A tyrosine set in a surface loop, beside an asparagine and near a hydrophobic stretch of strand flanked by charged residues, marked the site on the target, a fimbrial protein from Escherichia coli. No experiment stands behind the structures or binding outcomes described here; all are predictions.

Target sequence: ELTGAGKQVYTATRVRVTFDGIPGETPDKFSLTGQADGINMQIMDNYGYPARAGKSMPPLILRGNEDGLDYSLRIVRNGYPLKAGDYYAALRFKLDY

Starting nanobody: QVQLVESGGGVVQAGGSLRLSCAASGSNVRIYRMAWYRQAPGNVRRLVAAIFTGNGRTNYEDSVRGRFTISRDNAENTVSLQMNSLKPEDTAIYYCNVRYYDPEYGDAGESWGQGTQVTVSS

The predicted pose of the binder on its target:
Amino acid sequence: ELTGAGKQVYTATRVRVTFDGIPGETPDKFSLTGQADGINMQIMDNYGYPARAGKSMPPLILRGNEDGLDYSLRIVRNGYPLKAGDYYAALRFKLDY
Amino acid sequence: QVQLVESGGGVVQAGGSLRLSCAASGSNVRIYRMAWYRQAPGNVRRLVAAIFTGNGRTNYEDSVRGRFTISRDNAENTVSLQMNSLKPEDTAIYYCNVRYYDPEYGDAGESWGQGTQVTVSS
Repeated sequence: ELTGAGKQVYTATRVRVTFDGIPGETPDKFSLTGQADGINMQIMDNYGYPARAGKSMPPLILRGNEDGLDYSLRIVRNGYPLKAGDYYAALRFKLDY
Repeated sequence: QVQLVESGGGVVQAGGSLRLSCAASGSNVRIYRMAWYRQAPGNVRRLVAAIFTGNGRTNYEDSVRGRFTISRDNAENTVSLQMNSLKPEDTAIYYCNVRYYDPEYGDAGESWGQGTQVTVSS
């Protein structure tokens, strides 16, 4: 969107985000490494869509500096017995626009 | 395609209240964000308030925080802006905005309302 004062430009941009990592027990989850067991991680967007490792999220509209990318991380059971301990994940993300 | 119909604008004295409403219609899309923007004469159109449909998270411009409330009603696809303690600087054309995802085409889109005038007299 162009506005009159000062020729400032605020355009809407379509963005696709892909999170990549080791899949969990189902495609909508990611594996965790470390001593802990019985858990996976989910990454959720603002309308509840879970990320799938290596697959694009639904596209979003971003506009200028008024928007950011918001994702929630949650730890979920993976169906196996819980084991306490450290856990960690390495994730890669990609932005396409 | 999403069509937007705004209502509720008008003239009110400073300190008063107005409630704006916007009904969104259109098949085949999933609205993920609804928002109100405003534009005063000689200024850029600016975000006033937004609400995300998936988690209910809201965002407000600092100047309206605590005075304006954005909400969705029980019938999805209608967004309202309750504007309390109105000030002359709130005078502007208010625009309804939605952002949506079309799962059939895998594409995102944005729609704007026609605008409704809010005038706050001192």

Residues are numbered sequentially along each chain, without an antibody numbering scheme. In the starting model, binder Y32 in CDR1 lay against that tyrosine, target Y47, while CDR2 met target N46 and CDR3 covered target P58 to I61. Each variant was made from, and compared with, the best design so far, called the incumbent.

## Variant 1

Adding Y to W at position 32, R to K at position 33 and D to W at position 107 was predicted to weaken binding. Binder Y32 had contacted target Y47 and L60, while binder R33 and D107 had formed salt bridges with target E66 and R14, respectively. Tryptophan cannot replace an acid in a salt bridge, but without a reliable pose the cause remained uncertain.

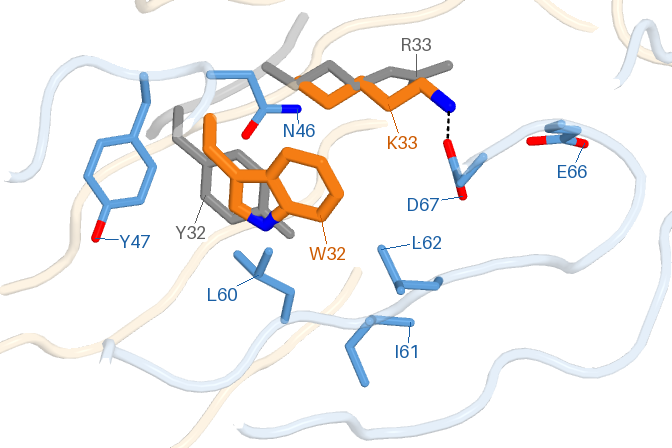
Y to W at position 32 and R to K at position 33 near target Y47, L60 and E66, with old side chains gray, new ones orange and target residues blue. Dashes in these pictures mark polar contacts in a single prediction; only those that persist from model to model count as bonds in the text.

## Variant 2

Provided F to K at position 52 and G to E at position 106 were present, the binder's hold was expected to tighten. In CDR2, F52 had rested against target N46; K52 instead formed a salt bridge with target D70 and hydrogen-bonded to the target G68 backbone. Binder E106 simply kept glycine's backbone bond to target R16, and binder N59 gained a bond to the target E66 backbone. The new charge pair was a plausible contributor, and both substitutions were carried forward.

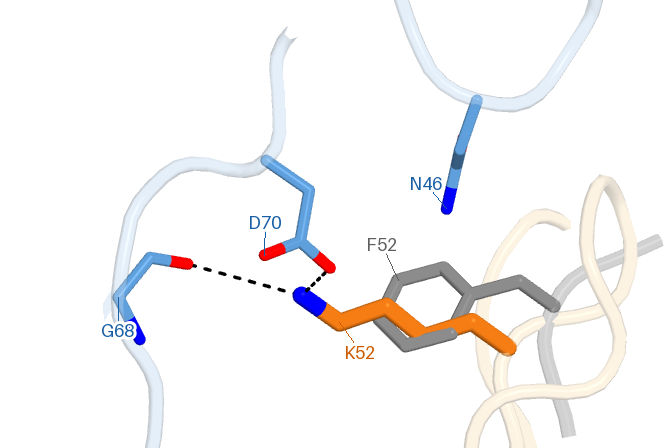
F to K at position 52, with target N46, G68 and D70.

## Variant 3

The binder bearing Y to L at position 32 and A to W at position 108 was predicted to engage the target far less tightly than the incumbent. In CDR3, A108 had fitted against target P59, L60 and I61, where tryptophan may have been too bulky. Leucine also lacked the hydroxyl available to Y32 for bonding to the target I61 backbone. No dependable pose emerged to test either idea.

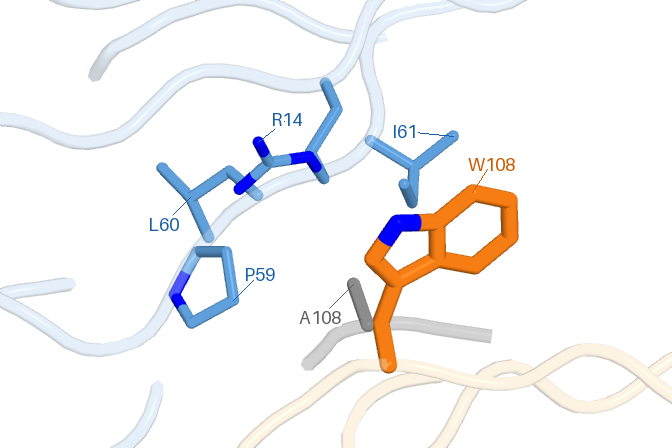
A to W at position 108, with target R14, P59, L60 and I61.

## Variant 4

Predicted affinity for Y to H at position 32, R to V at position 33 and G to T at position 109 was essentially unaltered. H32 kept the tyrosine's contacts and added a backbone bond to target Y47, while T109, like glycine, only grazed target I61. V33 gave up a salt bridge, by then with target D67, and binder R99 lost its bond to target I61. New links from binder R30 to target D45 and binder Y37 to target R63 may have compensated. The incumbent stayed.

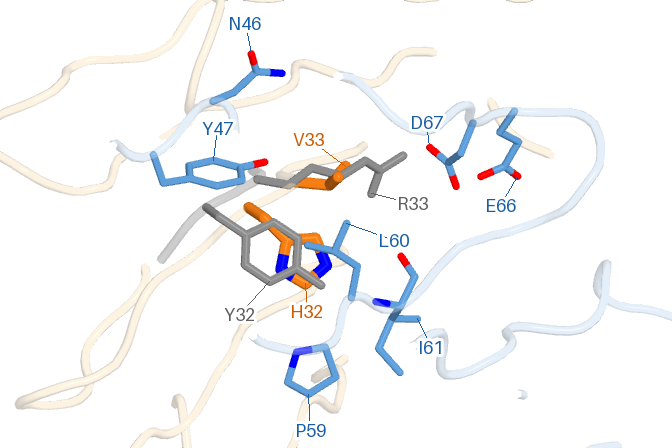
Y to H at position 32 and R to V at position 33, with target Y47, I61 and D67.

## Variant 5

With R to G at position 30, G to F at position 54 and A to P at position 108, the modelled hold loosened. Binder R30 had leaned on target Y47, G54 had made little contact, and the A108 backbone had bonded to target R14. Losing the arginine side chain or constraining CDR3 with proline could have hurt, but the variant could not be placed with confidence.

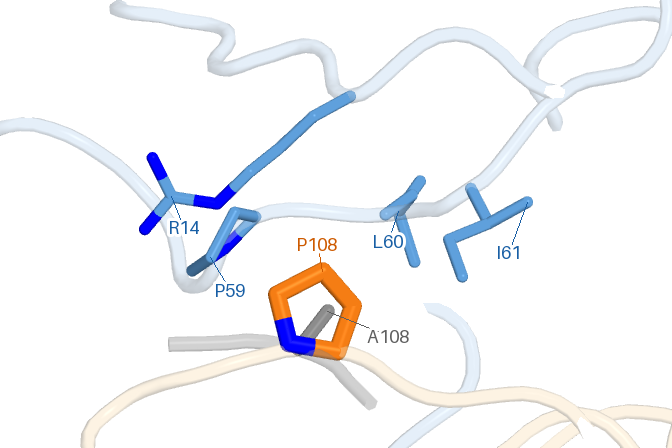
A to P at position 108, with target R14 and P59 to I61.

## Variant 6

Adding N to E at position 55 and A to W at position 108 was predicted to make binding much weaker. Binder N55 had skimmed target N46 and D70, so glutamate may have brought like charges together. No trustworthy pose resulted, although a second large loss involving W108 suggested limited room against target P59 to I61.

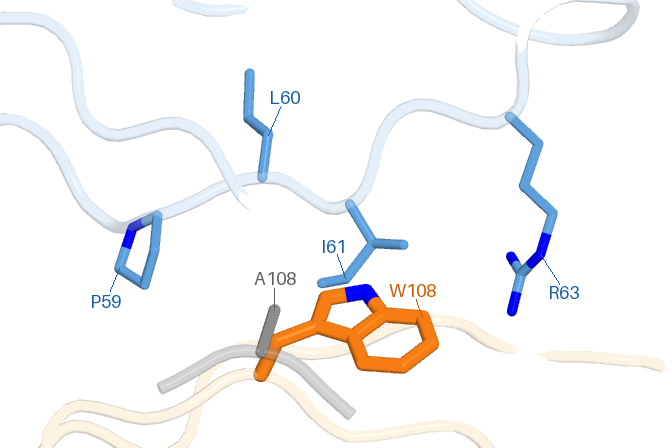
A to W at position 108, with target P59, L60, I61 and R63.

## Variant 7

Given Y to I at position 32, G to V at position 54 and D to E at position 107, the hold was expected to loosen. Isoleucine removed the ring beside target Y47, valine added a branched side chain near target N46, and glutamate lengthened the acid paired with target R14. The new arrangement was too uncertain to show which mattered.

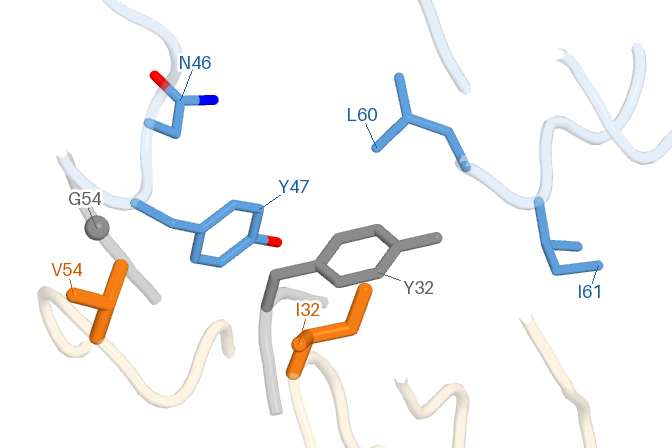
Y to I at position 32 and G to V at position 54, with target N46, Y47 and L60.

## Variant 8

The binder bearing Y to H at position 32 and R to S at position 33 was predicted to engage about as tightly as the incumbent, which was retained. H32 still lay against target Y47 and L60, trading the bond to target I61 for a backbone bond to Y47. S33 lost the salt bridge to target D67, and binder K52 and N59 also shed contacts. As in variant 4, that bridge appeared dispensable, at least alongside H32.

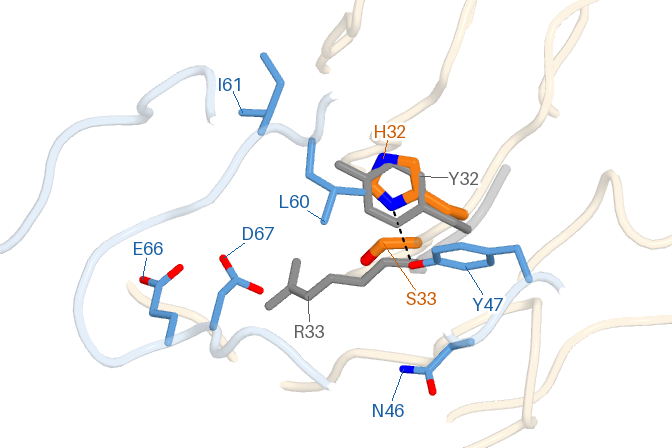
Y to H at position 32 and R to S at position 33, with target Y47, L60 and D67.

## Variant 9

Computed affinity for Y to S at position 32, G to F at position 54 and R to K at position 99 improved. Where glycine had hardly reached the target, F54 lay against target M44, N46, G48 and S72, plausibly burying more surface. The smaller S32 left target L60 and I61 and contacted N46 and Y47. K99 kept the bond to target I61 and the salt bridge to D67, but not that to E66.

Binder R30 and T53 gained bonds to the backbones of target Y47 and N46, respectively, while binder K52 and N59 lost contacts around target E66 to D70. The grip thus seemed to shift toward the tyrosine's loop. All three substitutions were carried forward, with no separate credit possible.

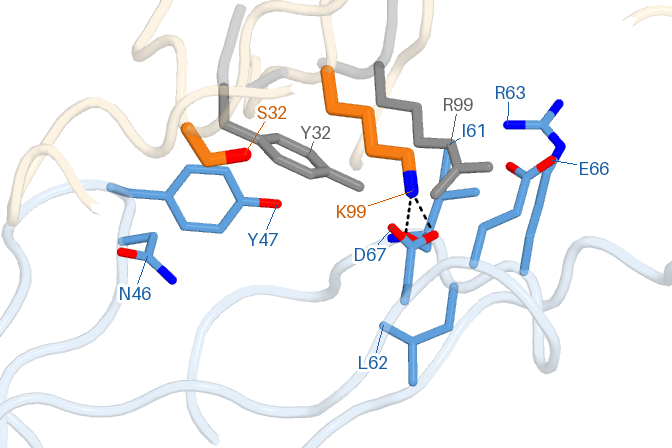
R to K at position 99 and Y to S at position 32, with target N46, Y47, I61 and D67.

## Variant 10

With S to Y at position 32, Y to E at position 101 and D to R at position 107, the predicted hold loosened greatly. Binder Y101 had spanned target Y47, Y49, P58 and P59, a surface of rings poorly suited to glutamate. R107 put a positive charge where an acid had paired with target R14. Both explanations remained inferences, since no credible pose was obtained.

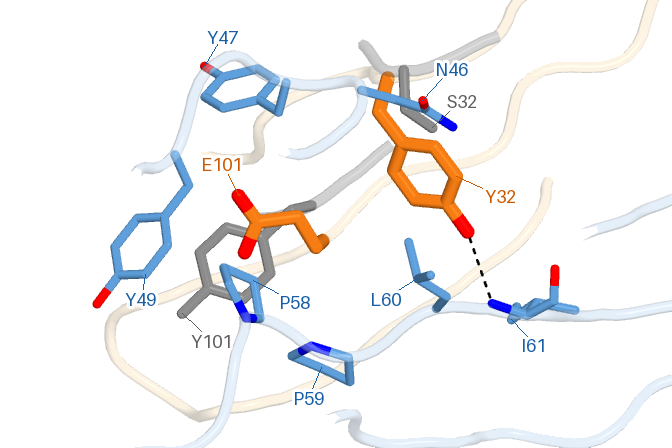
S to Y at position 32 and Y to E at position 101, with target Y47, Y49, P58 and P59.

## Variant 11

Adding K to R at position 52, F to M at position 54 and Y to R at position 101 was expected to weaken binding sharply. R52 preserved the charge facing target D70, but the other substitutions removed aromatic rings from beside target M44 and Y49. Lost packing was a reasonable explanation, though the binder's placement was unresolved.

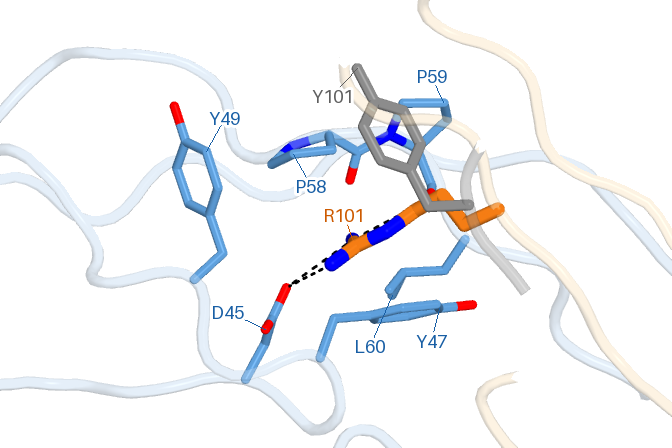
Y to R at position 101, with target Y47, Y49, P58 and P59.

## Variant 12

Provided T to N at position 53 and G to W at position 109 were present, the modelled hold tightened. N53 lost threonine's bond to the target N46 backbone, and W109 only brushed target I61, so their own contacts did not explain the gain. However, the backbones of binder F54 and N55 gained hydrogen bonds to target N46, suggesting a better-seated CDR2. Both substitutions entered the incumbent.

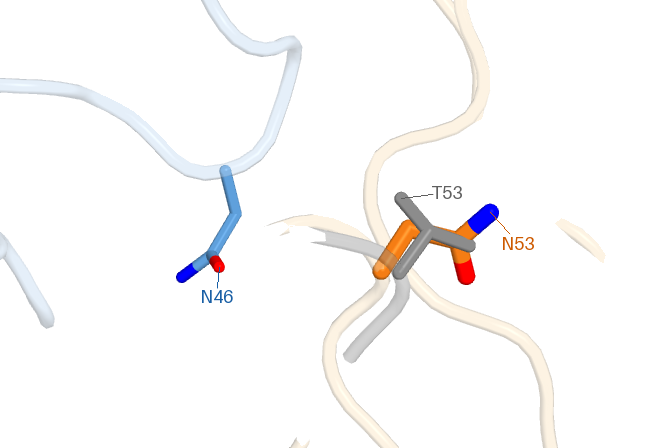
T to N at position 53, with target N46.

## Variant 13

The binder bearing Y to F at position 101, E to S at position 106 and A to E at position 108 was predicted to engage far less tightly than the incumbent. F101 lost contact with target P59, and position 106 stayed peripheral. E108 gained hydrogen bonds to target Y47, P59 and I61 but lost alanine's packing against the last two. Burying a charge on this largely nonpolar patch may have cost more than those bonds returned.

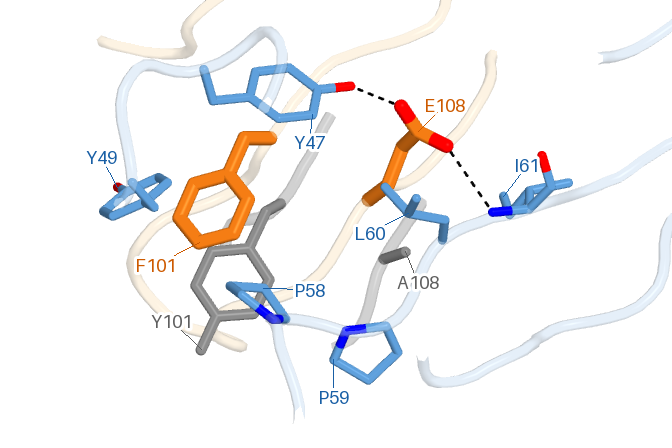
A to E at position 108 and Y to F at position 101, with target Y47, Y49, P59 and I61.

## Variant 14

Predicted affinity for N to S at position 53 and A to P at position 108 was severely compromised. P108 still met target P59 to I61 but lost the backbone bond to target R14. S53 remained marginal, yet the backbone bonds from binder F54 and N55 to target N46 disappeared. Either disturbance could have contributed.

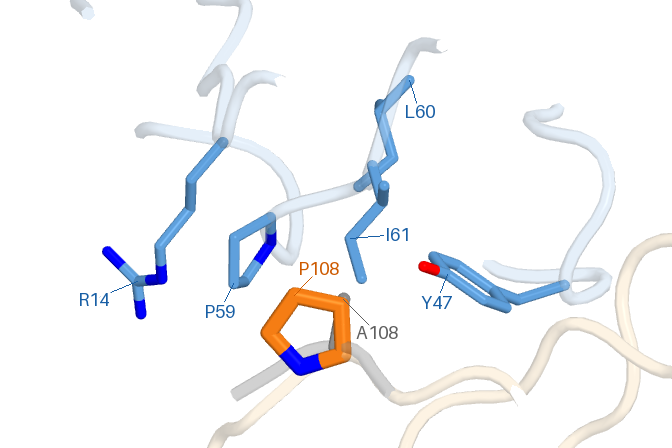
A to P at position 108, with target R14, Y47 and P59 to I61.

## Variant 15

With R to H at position 30 and K to S at position 52, the computed hold loosened. H30 bonded to target Y49 but gave up arginine's contacts with Y47, and S52 exchanged the salt bridge to target D70 for a bond to N46. Binder F54 and N55 lost backbone bonds to target N46, although N55 gained a bond to target S72. The shorter side chains seemed unable to replace the long, basic ones.

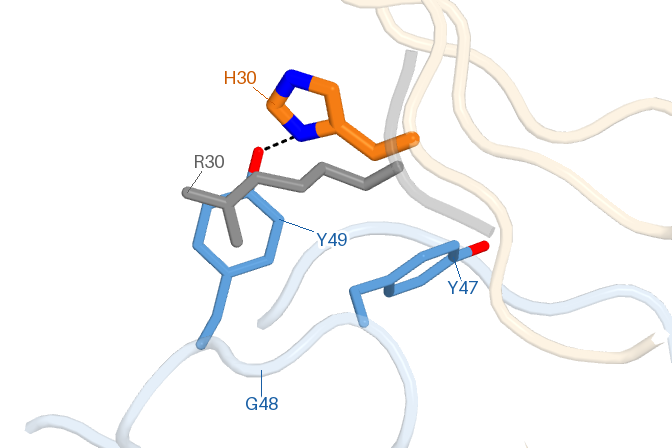
R to H at position 30, with target Y47, G48 and Y49.

## Variant 16

Adding N to D at position 53 and E to M at position 106 was predicted to weaken binding. Neither position made much contact before or after, so the effect was probably indirect. Binder F54 and N55 again lost backbone bonds to target N46, and binder D107 no longer lay closely against target R14.

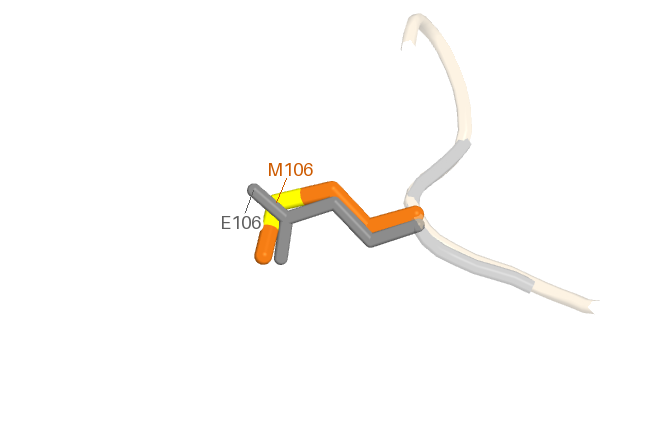
E to M at position 106, with no target residue near enough to be drawn.

## The resulting design

Variant 12 was the best overall, with predicted binding far better than the starting design's and a moderately confident interface. It carried S32, K52, N53, F54, K99, E106 and W109.

Final sequence: QVQLVESGGGVVQAGGSLRLSCAASGSNVRISRMAWYRQAPGNVRRLVAAIKNFNGRTNYEDSVRGRFTISRDNAENTVSLQMNSLKPEDTAIYYCNVKYYDPEYEDAWESWGQGTQVTVSS

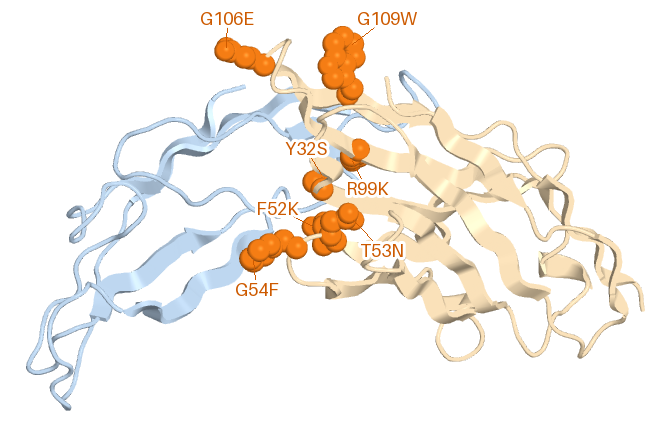
The final complex, with the target pale blue, the binder pale orange and side chains that differ from the start as orange spheres.

The predictions favored a binder that enclosed the target loop around N46 and Y47. This meant aromatic side chains at binder positions 54 and 101, arginine at 30, a small serine at 32 alongside F54, and a CDR2 backbone able to bond to target N46. Alanine at binder position 108 suited target P59 to I61. Around this core, basic binder residues K52 and R57 paired with target D70, and K99 with target D67, while acidic binder residues D107 and E110 paired with target R14 and R63.

Because substitutions always came in groups, these preferences remained inferences. The predictions disfavored bulk, charge or proline at binder position 108, charged replacements for Y101, loss of aspartate at 107, and CDR2 changes that cost backbone hydrogen bonds to target N46.